Side-chain swaps in a minibinder against an archaeal YdhG-like protein

A tyrosine on a loop of the target was the most distinctive residue of this site, with side chains from the binder's second and third helices gathered around it. The target was a YdhG-like domain-containing protein from Archaea, and the binder was a 72-residue minibinder. All structures and binding outcomes here were computed, not measured.

Target sequence: MKDPQSGVPGSVDEYLAKVPAEMRATLQDLRKTIRAAAPDAEEVISYRIPAFRHHGILVYYAAFSEHCSIFVGSVSTQRKFAAELRPFAAGKGTVHFTPQRPLPAALVTRIVKARVAENKARERAKHQRVAPTSKRSR

Starting binder: GEEEAAKMTEEQKLAGIFGVLDQLSEVLPEKEVDKLQAEASEEMNVPPKELPKAYVKVMRLLRKALAEALAQ

Here is the predicted structure of the unmutated complex.
């Protein structure tokens, strides 16, 4: 994408090509699930790692030396799925998974759809000039 | 500072950045958050050994934006 000396991948495909084969397959499965859940989302490289974007960032994901991670980001979404994420939780909103224990596709789908809904709700509130409140009348 | 950031993993730095961006999403227009996200991401486009310094700069940028948004 950017300066080759920075080591930033030019695309998600380029990023994944450098990931060890087992983790790569696991991330490709995750990628397919996210793409299916948010078909209008754009894939980008951001912070040197893959992300999906639709009215803002939906999720980031990456491979590290001993595990893969997905970054959900939203406190509201993290709370909603806390019980289901607990086996994968690594603190501070970080979710770890591996080829041996991948994230269930149904869970990923629900998280992504929640993130899409959350981003669209924030866009509507901004359009209506509604102050940031917990209230969602109507 | 840089000393503390040098002890953090890349994953920990990302979690920190994403946490502040999530807070910004609660209080700023989407277009403004997208601009900050793009600026922060660009600052992190450095060789891995430079990530601690970039992280400190990014966190100052994002925390300043958050403080300004909350003051309005």
């Amino acid at each position: 994408m950017k300066d080759p000396q920075s080591g930033v991948p030019g695309s998600v495909d380029e990023y994944l090509a450098k990931v060890p084969a087992e983790m790569r397959a696991t991330l490709q499965d995750l990628r397919k699930t996210i793409r299916a859940a948010a078909p209008d989302a754009e894939e980008v490289i951001s912070y040197r790692i893959p992300a999906f974007r639709h009215h803002g960032i939906l999720v980031y994901y990456a491979a590290f030396s001993e595990h893969c991670s997905i970054f959900v980001g939203s406190v509201s979404t993290q709370r909603k799925f806390a019980a289901e994420l607990r086996p994968f939780a690594a603190g501070k909103g970080t979710v770890h998974f591996t080829p041996q224990r991948p994230l269930p596709a149904a869970l990923v789908t629900r998280i992504v759809k929640a993130r899409v809904a959350e981003n669209k709700a924030r866009e509507r509130a901004k359009h209506q000039r509604v102050a940031p409140t917990s209230k969602r009348s109507r | 500072g840089e000393e503390e950031a040098a002890k953090m993993t890349e994953e920990q730095k990302l979690a920190g950045i994403f946490g502040v961006l999530d807070q910004l999403s609660e209080v700023l227009p989407e277009k403004e958050v997208d601009k900050l996200q793009a600026e922060a991401s660009e600052e992190m486009n450095v060789p891995p050994k430079e990530l601690p310094k970039a992280y400190v700069k990014v966190m100052r940028l994002l925390r300043k934006a958050l403080a300004e948004a909350l003051a309005q």

Each design was made from, and compared with, the best one so far, called the working design. Swaps always refer to the binder.

The first design combined p.Leu14Met and p.Phe18Tyr in helix 2. Leu14 had rested against target Tyr47, Ile49 and Phe71, and Phe18 against target Tyr47, Tyr60 and Phe71. Under these swaps, predicted affinity moved sharply downward. Neither new side chain touched Tyr47, and Tyr18 also lost Phe71. Poorer hydrophobic packing was a plausible cause, though this design could not separate the swaps.

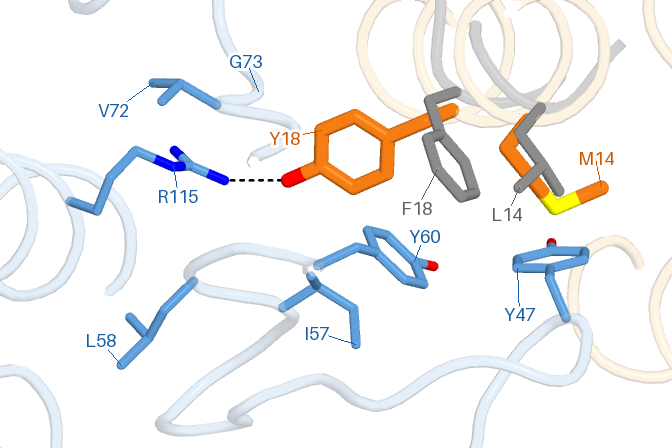
The p.Leu14Met and p.Phe18Tyr swaps, with old side chains gray, new ones orange, and target residues, including Tyr47 and Tyr60, blue. The close-ups each come from a single predicted structure, whose polar contacts are dashed; the description keeps to bonds found in a majority of the models.

Next came p.Glu11Lys in helix 2. Glu11 had hydrogen-bonded to target His67, Ser69 and His96 while lying against Phe64, Phe71 and Thr94. The change seemed to hurt predicted binding badly. Lysine stayed in the pocket but made none of those bonds. A carboxylate accepts hydrogen bonds, whereas a charged amine only donates them, so the pocket probably needed an acceptor.

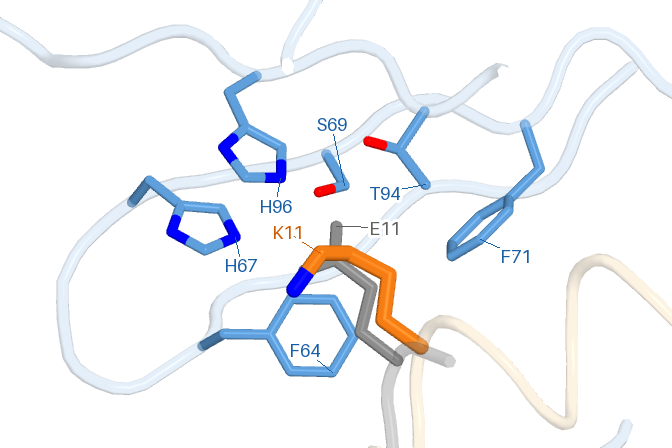
The p.Glu11Lys swap with target His67, Ser69 and His96.

The swap p.Phe18Tyr was then made alone, adding a hydroxyl to the ring that lay among target Tyr47, Tyr60 and Phe71. In the prediction, this variant seemed to bind far less strongly than the working design. Tyr18 kept the same neighbours, so the contacts did not explain the loss. Burying a polar group in an aromatic patch may have been costly.

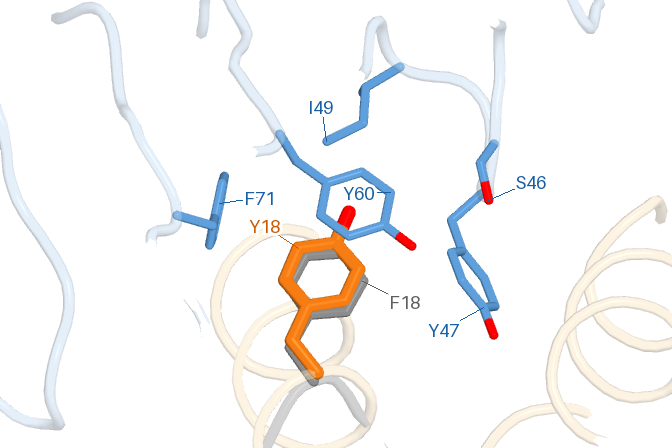
The p.Phe18Tyr swap with target Tyr47, Tyr60 and Phe71.

With p.Leu14Val, a shorter side chain replaced the leucine that touched target Tyr47, Ile49 and Phe71. For this variant, the computed strength of binding shrank. Val14 kept Ile49 and Phe71, but both it and binder Phe18 lost Tyr47. Valine probably could not reach the tyrosine, and its branching near the backbone also suits helices less well.

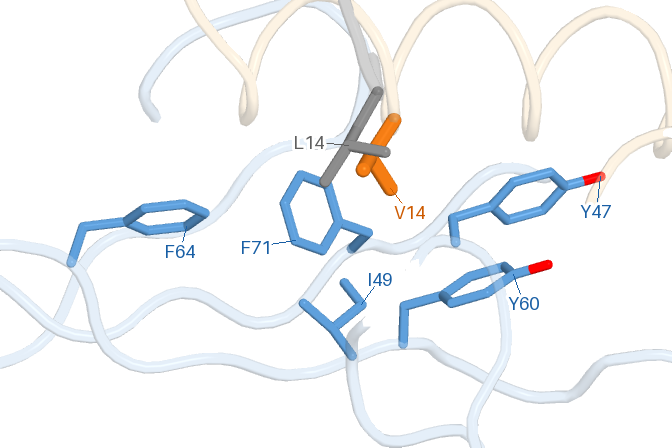
The p.Leu14Val swap with target Tyr47, Ile49 and Phe71.

Another design paired p.Leu14Gln, at that same leucine, with p.Glu30Ile in helix 3. Glu30 had touched target His55 and bonded to the Gly56 backbone, close to the like charge of Glu123. Once both swaps were made, the binder was expected to grip more tightly, and this became the working design. Gln14 kept target Ile49 and Phe71 and hydrogen-bonded to the Tyr47 backbone, while Ile30 lay against Glu123. Salt bridges appeared from binder Glu10 to target Arg48 and from binder Asp34 to target Arg53. The added bonds, relief of charge repulsion, or both may have helped.

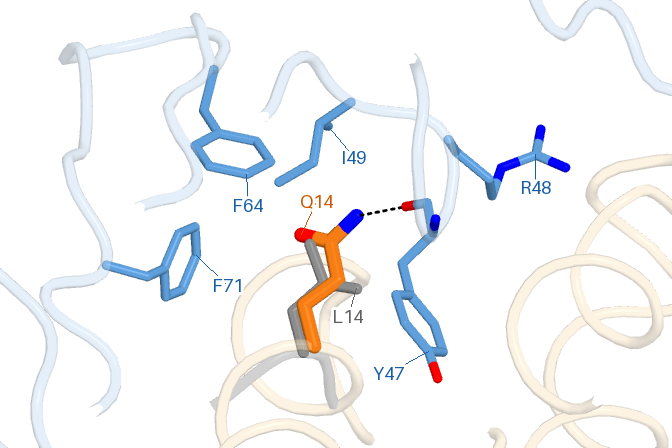
The p.Leu14Gln swap with target Tyr47, Ile49 and Phe71.

The swaps p.Gln37Phe and p.Asn45Asp came together. Gln37, in helix 3, had hydrogen bonds with target Ser46 and Tyr47 and touched Ile57; Asn45, in the following loop, touched target Val8. When these were applied, predicted binding went far down. The binder could not be placed reliably, leaving no contacts to read. Phenylalanine cannot replace glutamine's side-chain hydrogen bonds, but either swap could have been responsible.

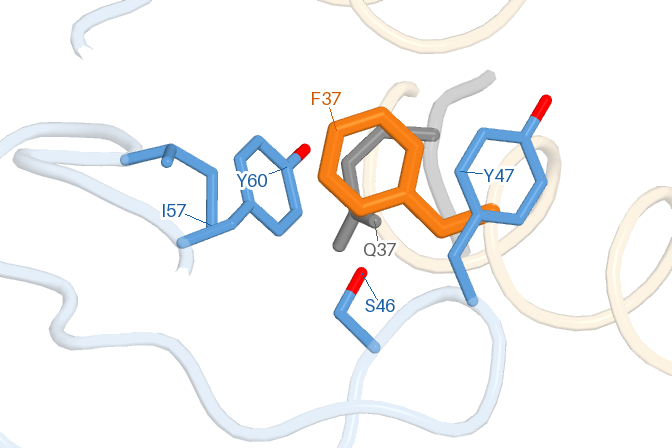
The p.Gln37Phe swap with target Ser46, Tyr47, Ile57 and Tyr60.

In helix 3, p.Met44Leu replaced a methionine that leaned on target Tyr47 and bonded through its backbone to Arg48. Under this swap, modelled affinity moved steeply downward. Leucine kept those contacts, but the binder shifted and lost its salt bridges to target Arg48 and Arg53. A branched side chain may have fitted the tyrosine less easily than flexible methionine.

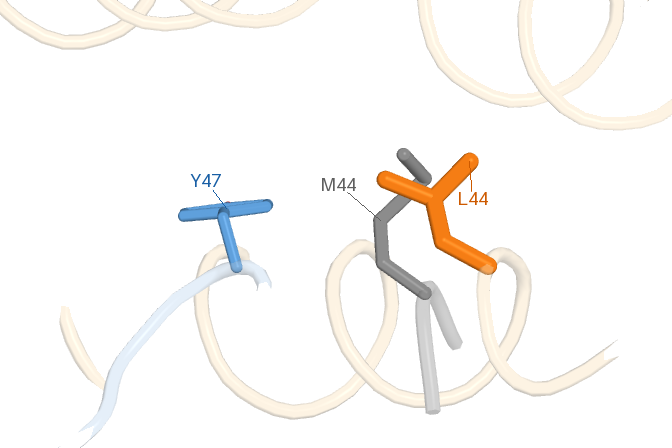
The p.Met44Leu swap with target Tyr47.

The following design carried p.Ser41Val and p.Asn45Ser. Ser41, in helix 3, had hydrogen-bonded to target Ser46 and the Tyr47 backbone, while Asn45 touched target Val8. The change seemed to hurt computed binding. Val41 still met Tyr47 but lacked the bonds, and Ser45 only grazed the target. Loss of the hydroxyl at 41 was a likely cause, though it was not tested alone.

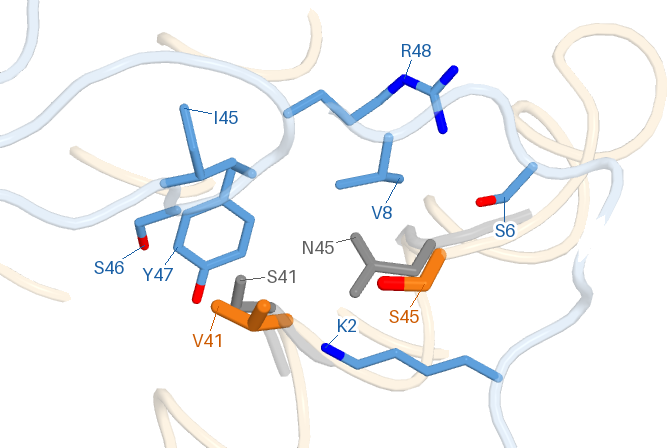
The p.Ser41Val and p.Asn45Ser swaps with target Val8, Ser46 and Tyr47.

Then p.Glu26Gln in helix 2 was combined with p.Leu51Glu in helix 4. Glu26 had formed a salt bridge with target Arg122, and Leu51 had lain against target Arg48. It seemed from the prediction that this variant bound less strongly than the working design. Gln26 hardly reached Arg122, Glu51 found no steady partner, and binder Glu10 lost its bridge to Arg48. Loosening at either arginine could have mattered.

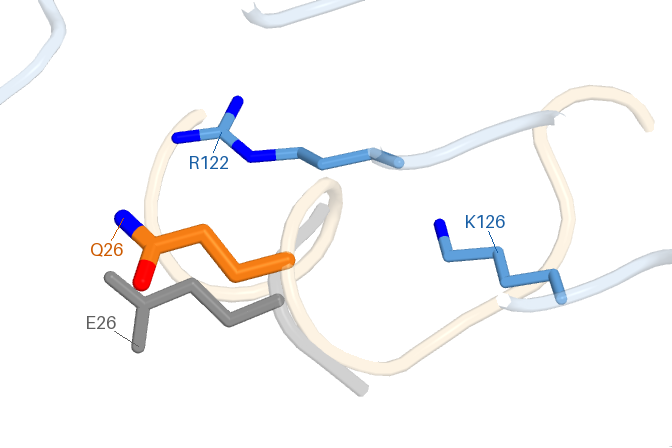
The p.Glu26Gln swap with target Arg122 and Lys126.

The pair p.Glu11Asn and p.Gln14Asp changed the residues bonded, respectively, to the target's histidine and serine pocket and its Tyr47 backbone. For this variant, the expected strength of binding shrank greatly. No dependable arrangement of the complex emerged. Both replacements were shorter and may have fallen short of their partners, and aspartate lacks glutamine's hydrogen-bond donor.

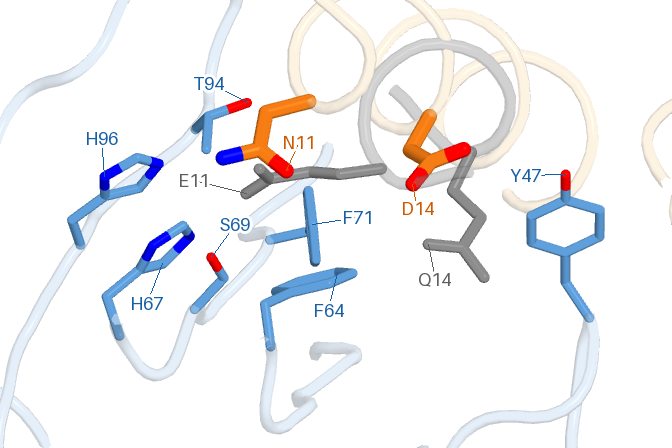
The p.Glu11Asn and p.Gln14Asp swaps with target Tyr47, His67, Ser69 and His96.

Next were p.Leu21Phe in helix 2 and p.Asp34Thr in helix 3. Leu21 had touched target Tyr47, and Asp34 had paired with target Arg53. Once these were made, the binder was predicted to grip about as tightly as the working design, which was kept. Phe21 only brushed Tyr47, and Thr34 had no lasting contact, suggesting that neither original interaction was essential.

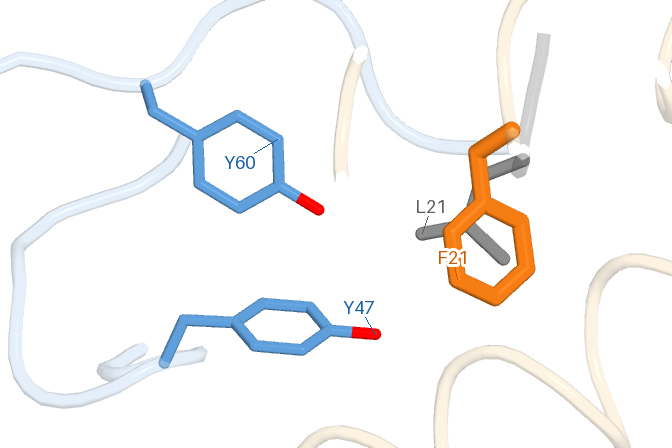
The p.Leu21Phe swap with target Tyr47 and Tyr60.

The swap p.Glu11Arg revisited the glutamate bonded to target His67, Ser69 and His96. When it was applied, computed binding went far down. The model gave no trustworthy placement. Like lysine, arginine is long and positive, and together the variants at this position suggested a pocket suited to glutamate's charge and reach.

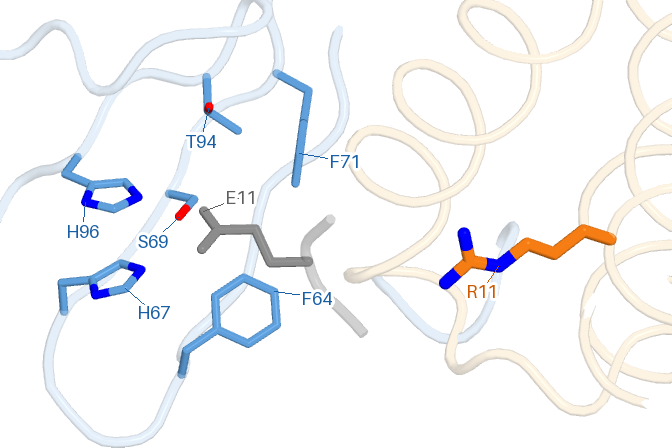
The p.Glu11Arg variant laid onto the working design's pose, with target His67, Ser69 and His96.

Another design joined p.Leu28Thr to p.Gln37Phe. Leu28, in a loop, had only grazed target Lys126, whereas Gln37 bonded to target Ser46 and Tyr47. Under these swaps, predicted affinity moved sharply downward. The binder's position was again uncertain. Both designs containing Phe37 had behaved alike, which pointed to the bulky ring without isolating it.

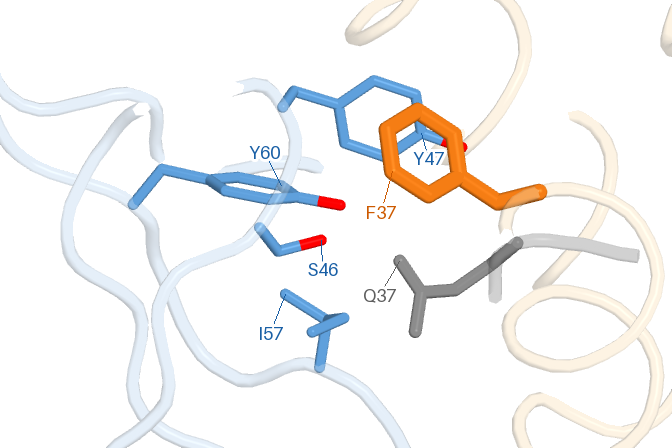
The p.Gln37Phe swap, with the variant laid onto the working design's pose, beside target Ser46, Tyr47 and Tyr60.

In helix 3, p.Ala40Gly removed a methyl group that had rested on target Tyr47. The change seemed to help predicted binding greatly, and it was carried into the working design. Gly40 scarcely met the tyrosine, while binder Gln37 gained a hydrogen bond to target Tyr60. Glycine usually destabilizes helices, but here the extra room may have let the helix settle better around Tyr47.

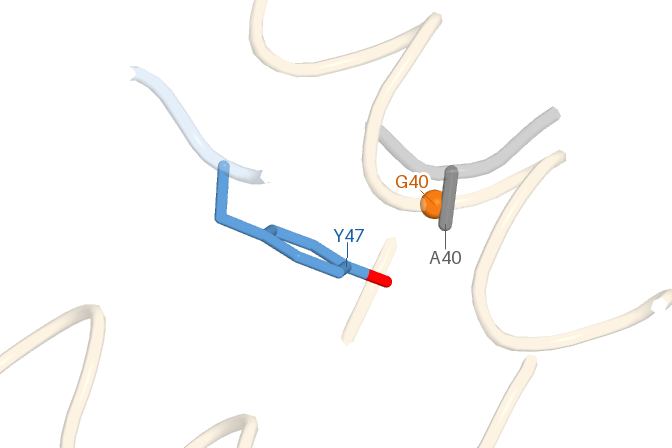
The p.Ala40Gly swap with target Tyr47.

The swaps p.Gly40Ser and p.Asn45Gln followed. Gly40 had been just within reach of target Tyr47, and Asn45 now touched target Lys2. For this variant, the modelled strength of binding shrank. Ser40 pressed against Tyr47 and hydrogen-bonded to it, but the backbone of binder Ser41 lost its own bond to that residue; Gln45 made only glancing contacts. Renewed crowding would fit the alanine result, although Gln45 may have contributed.

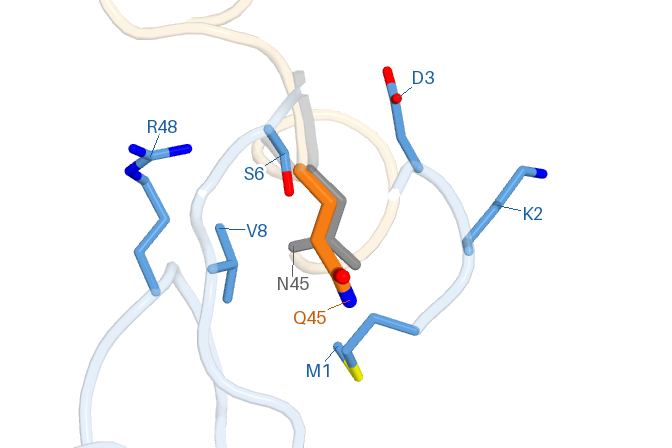
The p.Asn45Gln swap with target Lys2, Ser6 and Val8.

In helix 2, p.Glu10Ser replaced the glutamate that formed a salt bridge with target Arg48. Once it was made, the binder was expected to grip about as tightly as before, and the working design stood. Ser10 merely skimmed target Phe64. The bridge probably contributed little, as is common when water competes for the charges.

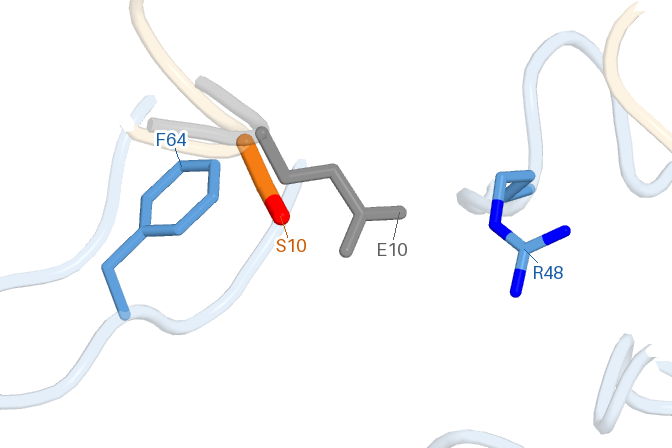
The p.Glu10Ser swap with target Arg48 and Phe64.

The pair p.Leu21Met and p.Leu36Tyr altered a helix 2 leucine that rested on target Tyr47 and a helix 3 leucine that hardly reached it. In the prediction, this variant seemed to bind about as strongly as the working design and was not adopted. Both new residues only brushed Tyr47, suggesting tolerant positions at the edge of that contact.

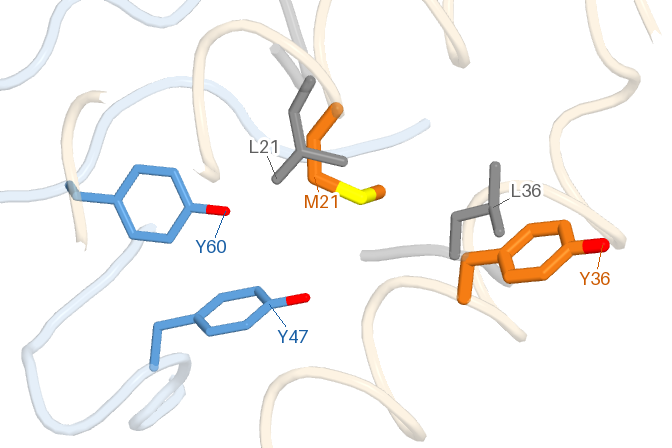
The p.Leu21Met and p.Leu36Tyr swaps with target Tyr47 and Tyr60.

The best design overall carried p.Leu14Gln, p.Glu30Ile and p.Ala40Gly. It was predicted to bind far better than the start, with a confidently modelled interface.

Final binder: GEEEAAKMTEEQKQAGIFGVLDQLSEVLPIKEVDKLQAEGSEEMNVPPKELPKAYVKVMRLLRKALAEALAQ

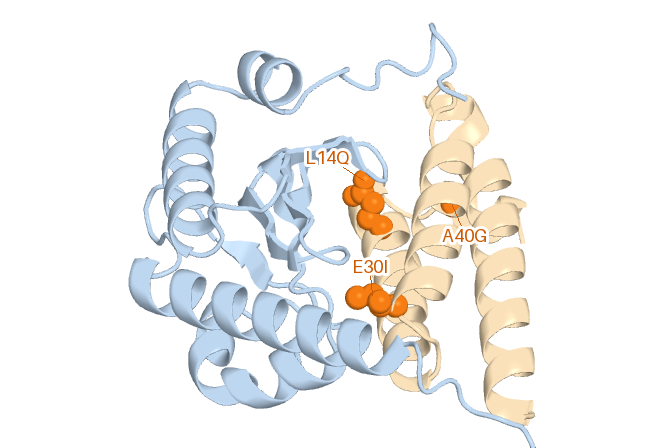
The whole final complex, with the target pale blue, the binder pale orange, and side chains that differ from the start as orange spheres.

The predictions favored a binder that surrounded target Tyr47 without crowding it: glycine at 40, flexible methionine at 44, and hydrogen-bonding side chains at Gln37 and Ser41. They also favored glutamate at 11 for target His67, Ser69 and His96, and phenylalanine at 18 for the aromatic patch. Glutamine at 14, reaching the Tyr47 backbone, and uncharged isoleucine at 30, beside target Glu123, were favored as a pair. Binder positions 10, 21, 34 and 36 tolerated the swaps tried.

The predictions argued against a positive charge at 11, valine at 14, a ring hydroxyl at 18 and leucine at 44. Less certainly, because the swaps came in pairs, they also disfavored an aromatic ring at 37, serine at 40, loss of the hydroxyl at 41, and giving up the arginine contacts of binder Glu26 and Leu51.